# Nanobody variants against a bacterial Tudor domain-containing protein

Target, a bacterial Tudor domain-containing protein: MKSLSLAAKAMIMAAACIVPASAMAQEVGDWVLSPWRGSSVFYPGVVESRSGSVITVRFDDGDVETRQADTVVPFDWQAGSRISCAWSDGKWYKATIRSIAADGYTMQIRYDDDGTVENTNTGRCRTR

Starting nanobody, numbered sequentially: ELQLVESGGGLVQAGGSLTVSCAASGFDFRLYAMGWSRQAPGKERELVAMIRGSTNKRYADTVEGRFTISRDNAKNTLYLQMNSLKPEDTAMYYCVAIDAFKMASPNEDDYYWGQGTQVTVSG

The two are predicted to dock like this:
Amino acid sequence: MKSLSLAAKAMIMAAACIVPASAMAQEVGDWVLSPWRGSSVFYPGVVESRSGSVITVRFDDGDVETRQADTVVPFDWQAGSRISCAWSDGKWYKATIRSIAADGYTMQIRYDDDGTVENTNTGRCRTR
Amino acid sequence: ELQLVESGGGLVQAGGSLTVSCAASGFDFRLYAMGWSRQAPGKERELVAMIRGSTNKRYADTVEGRFTISRDNAKNTLYLQMNSLKPEDTAMYYCVAIDAFKMASPNEDDYYWGQGTQVTVSG
């Protein structure tokens, strides 16, 4: 039995800053839901960069924020998801996703209160 | 300098399987939404699959359950695994890319296209 421990030892030694695969769950390019500053609601965005446990999130509306990776969750919106979206008056209203286009970004929503249907995108919406 | 080069097309019998690939260069692959569009002769182009990030995958109804999109960010490569192929899947398959941050209001000029790879399903 030839031990692979010496070869593995040499290979492991070269990667001194090994990050476990589970710690990389929020990788660069991943679509996430993230708070904005101290908000209790979550906004969709993409992990733009990562350094250890610290990530930079570029939100779908263009805002950018640096935060701890464990403060975000995977993006999981789908038809039937209950969210809030910004109407043309600048205020947020409860809506339900009717469909998400094949691009994964463009969506049709229906506002809960009056049934208005709008074509919009993930960058104009947030969790409730 | 953005380049998308498709490969892996060919002739396959109905019911068969085929994987097409797209090699990407000239941009930060991780930050682009990637997808596959197809065009059969005399028909309009159809977006058949899109992947955003590593896990958000969407498919056209015509291919759902049969096609799987995936990406390998270490190799800057996009894949489309096509199973249970039908003659109706015969088309030129194009790799498409869009900066994930431009999808909120995309213009036609925001999409990048490869040269295409032909998939022909006989039988």

All structures and outcomes here are computed predictions, not experimental measurements.

## R30Y/F101W

Would you expect R30Y/F101W to help this binder engage the target?

Prediction: No, it should hinder engagement. In the starting binder, CDR1 Arg30 rests against target Val28, and CDR3 Phe101 against target Val46 and Arg58. The variant cannot be placed reliably, so the contacts do not show which mutation is responsible.

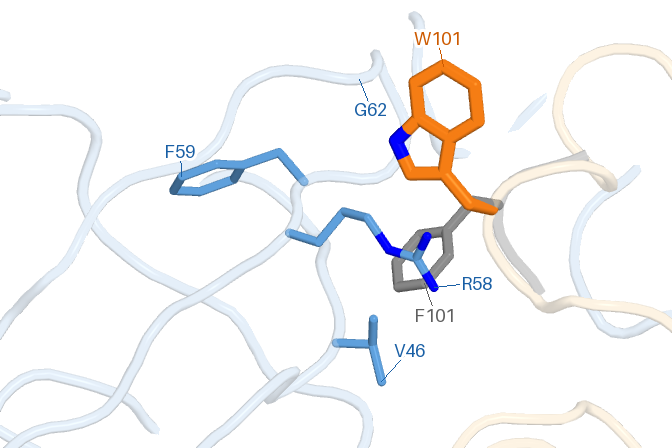
F101W near target Val46 and Arg58, with the old side chain gray, the new one orange and target residues blue. The close-ups each come from a single predicted structure, whose polar contacts are dashed; the description keeps to bonds found in a majority of the models.

## G53Q

Would G53Q disrupt binding to the target?

Prediction: Yes, severely. Binder Gly53, in CDR2, only grazes target Gly29, Asp30 and Trp31. No dependable pose emerges with glutamine, perhaps because this spot needs glycine's small size or backbone flexibility.

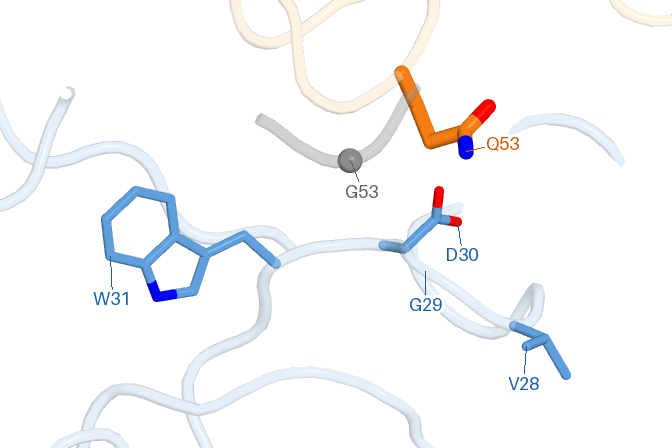
G53Q beside target Gly29, Asp30 and Trp31.

## A104E

What is A104E likely to do to binding?

Prediction: Likely diminish it. The backbone of binder Ala104, in CDR3, hydrogen-bonds to target Tyr105. The variant's placement is uncertain, but nearby target Asp60 and Asp61 could repel a glutamate.

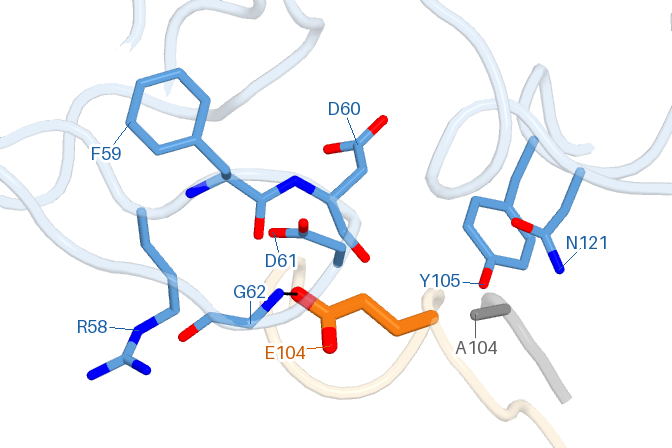
A104E with target Asp60, Asp61 and Tyr105.

## R52W/R58M

How does R52W/R58M compare with the running best in predicted affinity?

Prediction: It falls far short. In CDR2, binder Arg52 lies against target Trp31 and forms a salt bridge with Asp60. Binder Arg58 hydrogen-bonds to the target's Trp77 backbone and touches its Ile100 and Ala102. The variant removes both positive charges and has no reliable pose; the two effects cannot be separated.

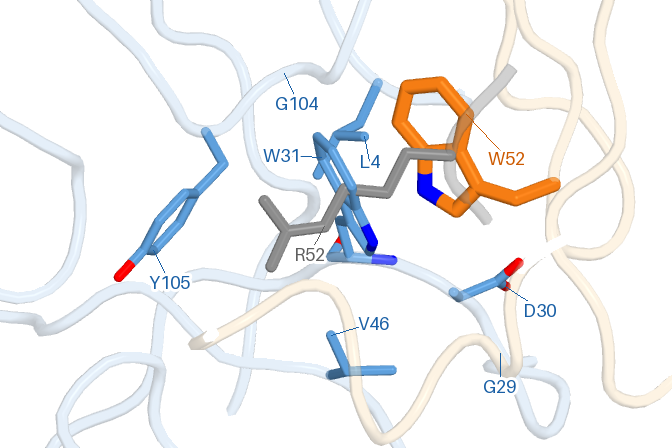
R52W near target Asp30, Trp31 and Tyr105.

## M103W/A104Y

Does M103W/A104Y do anything to binding at all?

Prediction: Not really, it is neutral. In CDR3, binder Met103 contacts target Asp103 and Tyr105, whereas tryptophan meets target Asp60 and Asp61. Binder Tyr104 keeps the backbone bond to target Tyr105 and adds packing there. Binder Ser54 gains a backbone bond to target Asp30, while binder Arg30 leaves target Val28. Gains and losses may cancel, and the start remains the running best.

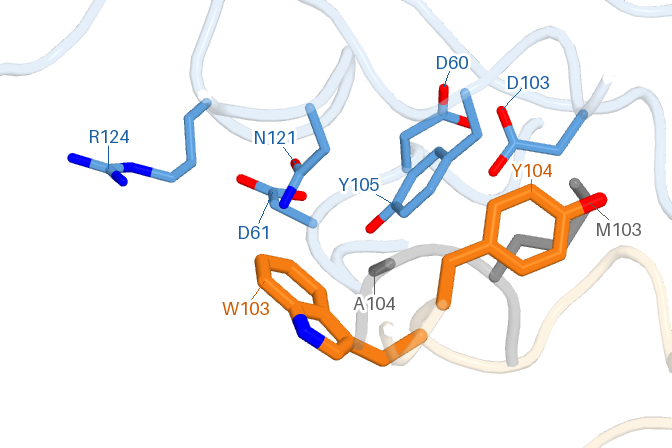
M103W/A104Y near target Asp60, Asp61 and Tyr105, with the old binder laid onto the new pose.

## S54M/R58H

Is S54M/R58H expected to enhance or reduce affinity?

Prediction: Expected to enhance it, making this CDR2 pair the running best. Binder Met54 gives up serine's hydrogen bond to target Asp30 and finds no lasting partner. Binder His58 loses the bond to target Trp77 but touches Gly104 as well as Ile100 and Ala102.

Binder Met50 also reaches target Ala102, and binder Arg52 bonds to the target's Gly104 backbone. A compact ring may suit this target loop better than a long arginine, though neither mutation is tested alone.

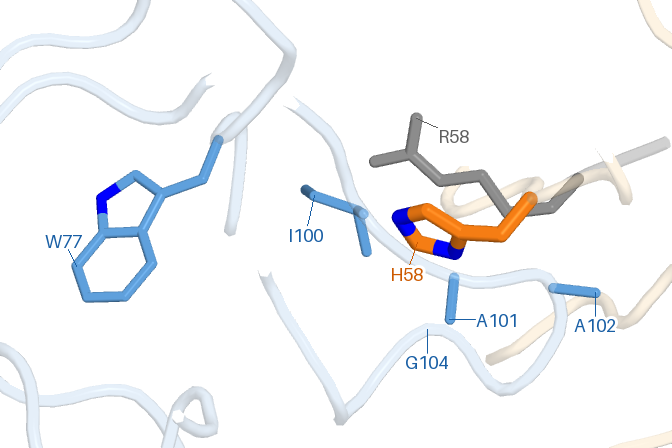
R58H with target Trp77, Ile100, Ala102 and Gly104.

## F101L/A104F

Would you expect F101L/A104F to help the binder engage?

Prediction: No, engagement seems unaffected. The smaller binder Leu101 retains target Glu48 and Arg58 but loses Val46. Binder Phe104 keeps the backbone bond to target Tyr105 and spreads from Asp60 onto Asp61 and Gly62, while binder Arg52 loses its bond to target Gly104. The pair is not kept.

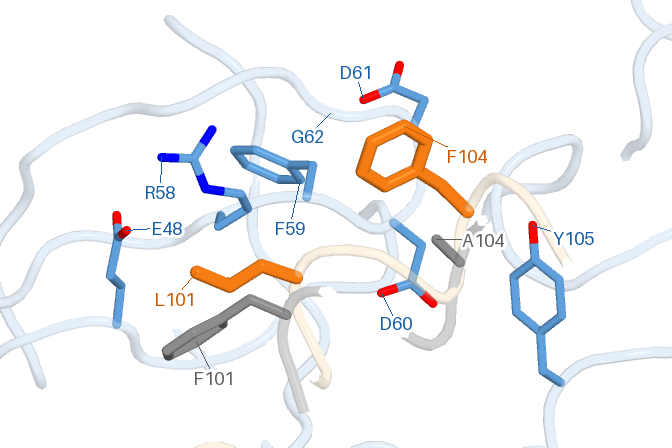
F101L/A104F among target Glu48, Arg58, Asp60 and Tyr105.

## N56S

Would N56S disrupt binding?

Prediction: No, binding looks undisturbed. Binder Asn56, in CDR2, touches target Phe75 and hydrogen-bonds to its backbone. The shorter serine meets target Trp31 instead, suggesting that the bond is dispensable. Asparagine stays in the running best.

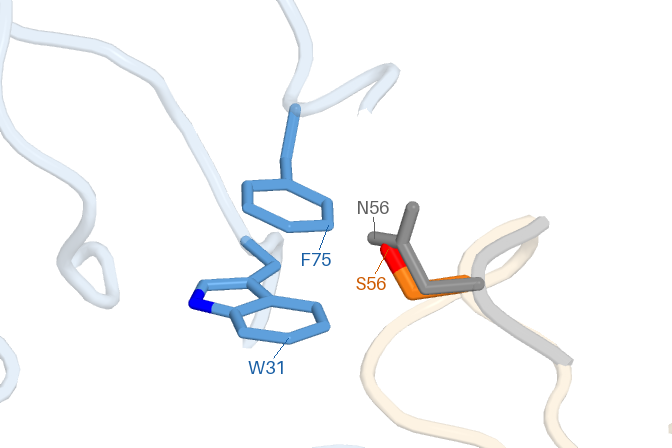
N56S with target Trp31 and Phe75.

## R52W/M103D

What is R52W/M103D likely to do to binding?

Prediction: Likely diminish it. Binder Trp52 keeps target Trp31 and reaches Ala102 and Asp103, but lacks arginine's bond to target Gly104. The binder's new aspartate hardly meets target Asp103, methionine's former partner, possibly because like charges repel.

The pose shifts, taking binder Leu47 and Met50 off target Ala102. New contacts, including binder Lys102 against target Trp31 and Val46, apparently do not compensate.

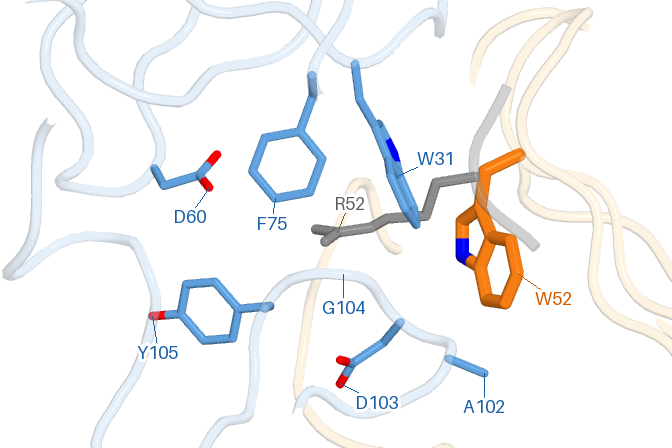
R52W with target Trp31, Ala102, Asp103 and Gly104.

## R52V/G53R

How does R52V/G53R compare with the running best in predicted affinity?

Prediction: It falls far below it, with no trustworthy pose. Valine cannot reproduce binder Arg52's side-chain bond to target Gly104, and arginine at binder position 53 may crowd target Gly29 and Asp30. Crowding would agree with G53Q, though either mutation could contribute.

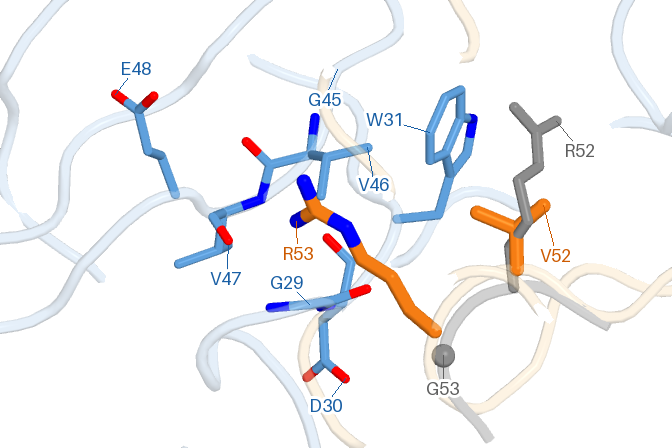
R52V/G53R laid onto the earlier design's pose, near target Gly29, Asp30 and Trp31.

## L31I

Does L31I do anything to binding?

Prediction: Not really. Binder Leu31, in CDR1, rests on target Val28, while isoleucine only brushes that residue and its surroundings. Close packing here seems to matter little, and leucine is retained.

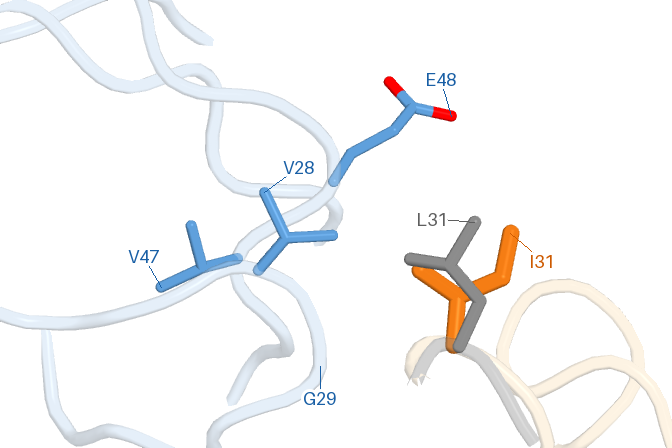
L31I near target Val28, Gly29, Val47 and Glu48.

## F101L

Is F101L expected to raise or lower affinity?

Prediction: Expected to do neither. Binder Leu101 meets target Val46, Glu48 and Arg58 as phenylalanine does, although binder Met50 loses target Ala102. A nonaromatic hydrophobic side chain appears sufficient on these strands. Phenylalanine stays.

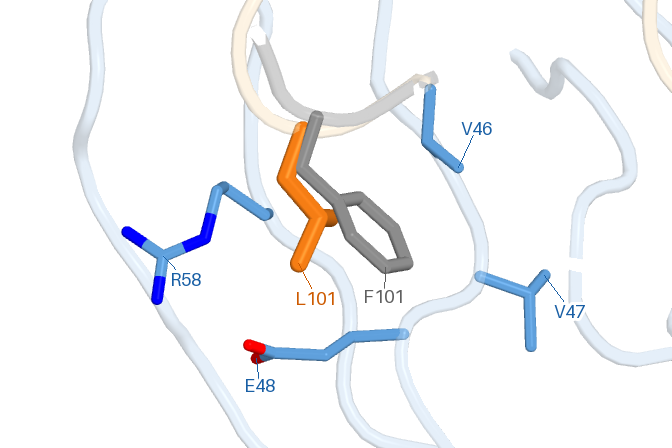
F101L with target Val46, Glu48 and Arg58.

## M103Y/A104G

Would you expect M103Y/A104G to help engagement?

Prediction: Yes, it should help, and both mutations join the running best. Where methionine touched target Asp103, binder Tyr103 lies against target Asp61 and Gly62 and hydrogen-bonds to target Arg58. Binder Gly104 loses alanine's contact with target Asp60 but keeps the backbone bond to Tyr105. Tyrosine offers both a ring and a hydroxyl, and glycine may help the loop position them, but the credit belongs to the pair.

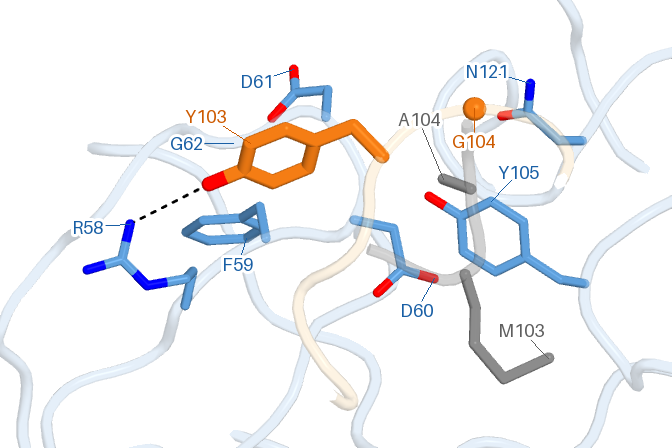
M103Y/A104G near target Arg58, Asp61, Gly62 and Tyr105, with the old binder laid onto the new pose.

## R30N/F101D

Would R30N/F101D disrupt binding?

Prediction: Yes, badly, and no convincing pose remains. Asparagine shortens the binder side chain that reaches target Val28. Aspartate replaces binder Phe101's ring against target Val46, Glu48 and Arg58. Lost hydrophobic packing and repulsion from that glutamate are plausible causes, but neither mutation is isolated.

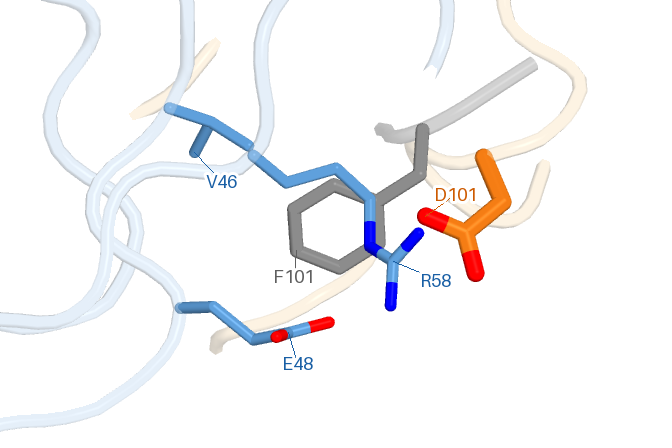
F101D with target Val46, Glu48 and Arg58.

## H58Y/F101L

What is H58Y/F101L likely to do to binding?

Prediction: Likely diminish it greatly. Binder Tyr58 keeps histidine's partners, target Ile100, Ala102 and Gly104, but binder Leu101 holds only target Arg58. Binder Tyr103 leaves target Gly62 for backbone bonds to target Asp103 and Gly104, and the binder's own Gly104 loses its bond to target Tyr105. F101L alone is neutral in an earlier background, which casts suspicion on H58Y or on the combination.

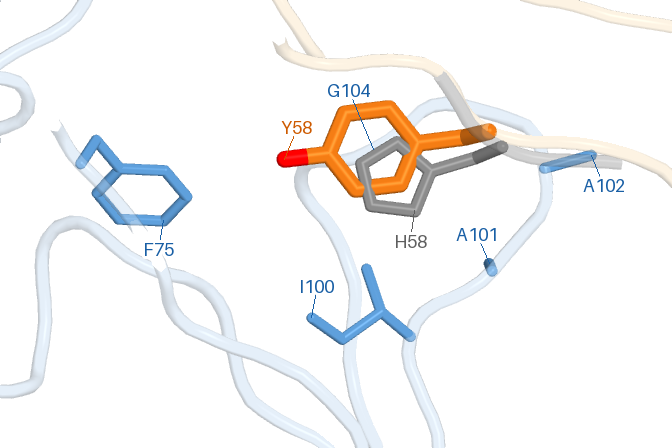
H58Y near target Phe75, Ile100, Ala102 and Gly104.

## H58V/G104S

How does H58V/G104S compare with the running best in predicted affinity?

Prediction: It trails by a wide margin. Binder Val58 touches the same target residues as histidine, though with a smaller side chain. Binder Ser104 loses the backbone bond to target Tyr105, and binder Tyr103 leaves target Gly62. The missing ring, the loss of glycine's flexibility or both may be responsible.

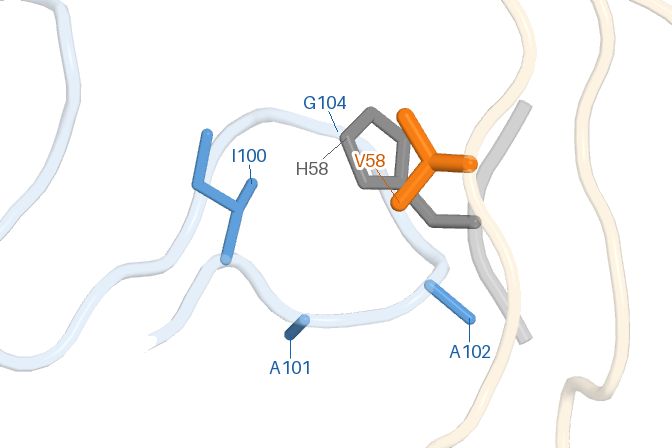
H58V with target Ile100, Ala102 and Gly104.

## L31Y/S105I

Does L31Y/S105I change binding at all?

Prediction: Not appreciably. Binder Tyr31 keeps leucine's contact with target Val28. In CDR3, Ile105 settles against target Asn121, which serine only skims. Binder Arg52 gains target Tyr105, but binder Arg30 and Met50 lose packing, perhaps offsetting the gains. Neither mutation is carried forward.

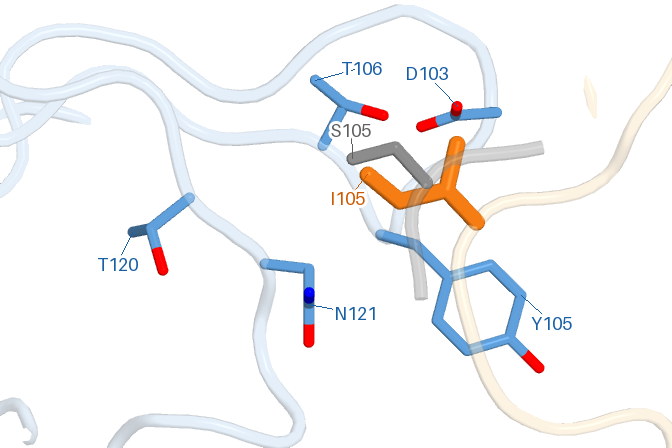
S105I near target Tyr105, Thr106 and Asn121.

## H58F

Is H58F expected to enhance or reduce affinity?

Prediction: Expected to enhance it, and it becomes the running best. Binder Phe58 keeps target Ile100, Ala102 and Gly104 and adds Trp31, although binder Gly104 loses its bond to target Tyr105. This largely nonpolar patch seems to prefer a ring without histidine's nitrogens or tyrosine's hydroxyl.

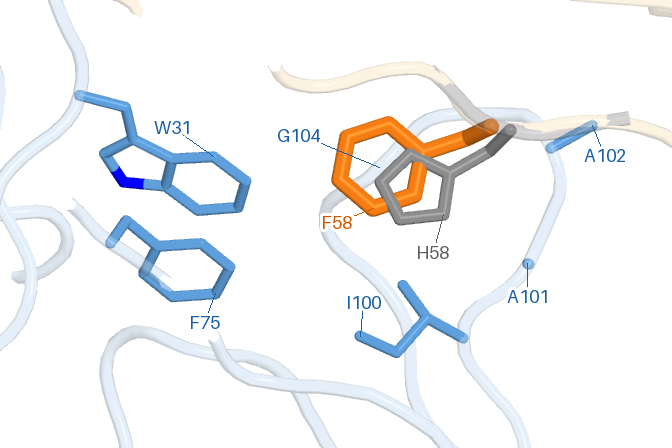
H58F with target Trp31, Ile100, Ala102 and Gly104.

## S54M/R58F/M103Y/A104G

The overall best carries these four mutations and is predicted to bind far better than the start.

Its sequence: ELQLVESGGGLVQAGGSLTVSCAASGFDFRLYAMGWSRQAPGKERELVAMIRGMTNKFYADTVEGRFTISRDNAKNTLYLQMNSLKPEDTAMYYCVAIDAFKYGSPNEDDYYWGQGTQVTVSG

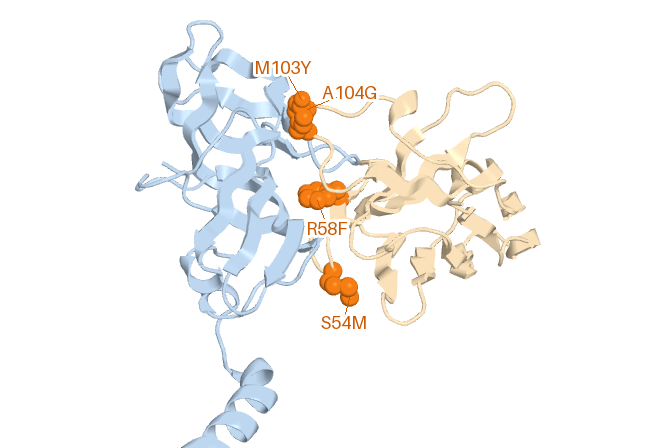
The whole final complex, target pale blue and binder pale orange, with side chains that differ from the start as orange spheres.

## What this target wants from a binder

In CDR2, the predictions favor phenylalanine at binder position 58, against target Trp31, Ile100, Ala102 and Gly104. They also favor keeping binder Gly53 and Arg52, whose side chain combines packing on target Trp31, a salt bridge to Asp60 and a bond to the Gly104 backbone. Binder Met50 and framework Leu47 cover target Ala102 and Asp103, but are never varied.

In CDR3, they favor a hydrophobic residue at binder position 101, most reliably phenylalanine, over target Val46, Glu48 and Arg58. Binder Tyr103 and Gly104 are favored as a pair, although the final model shows the tyrosine against target Gly62 without the pair's earlier hydrogen bonds. Binder positions 31, 56 and 105 tolerate the mutations tried.

The predictions disfavor long side chains at binder position 53 and glutamate at 104. Evidence from paired mutations also argues, less directly, against replacing binder Arg52, placing aspartate at 101 or 103, or using tyrosine or valine at 58.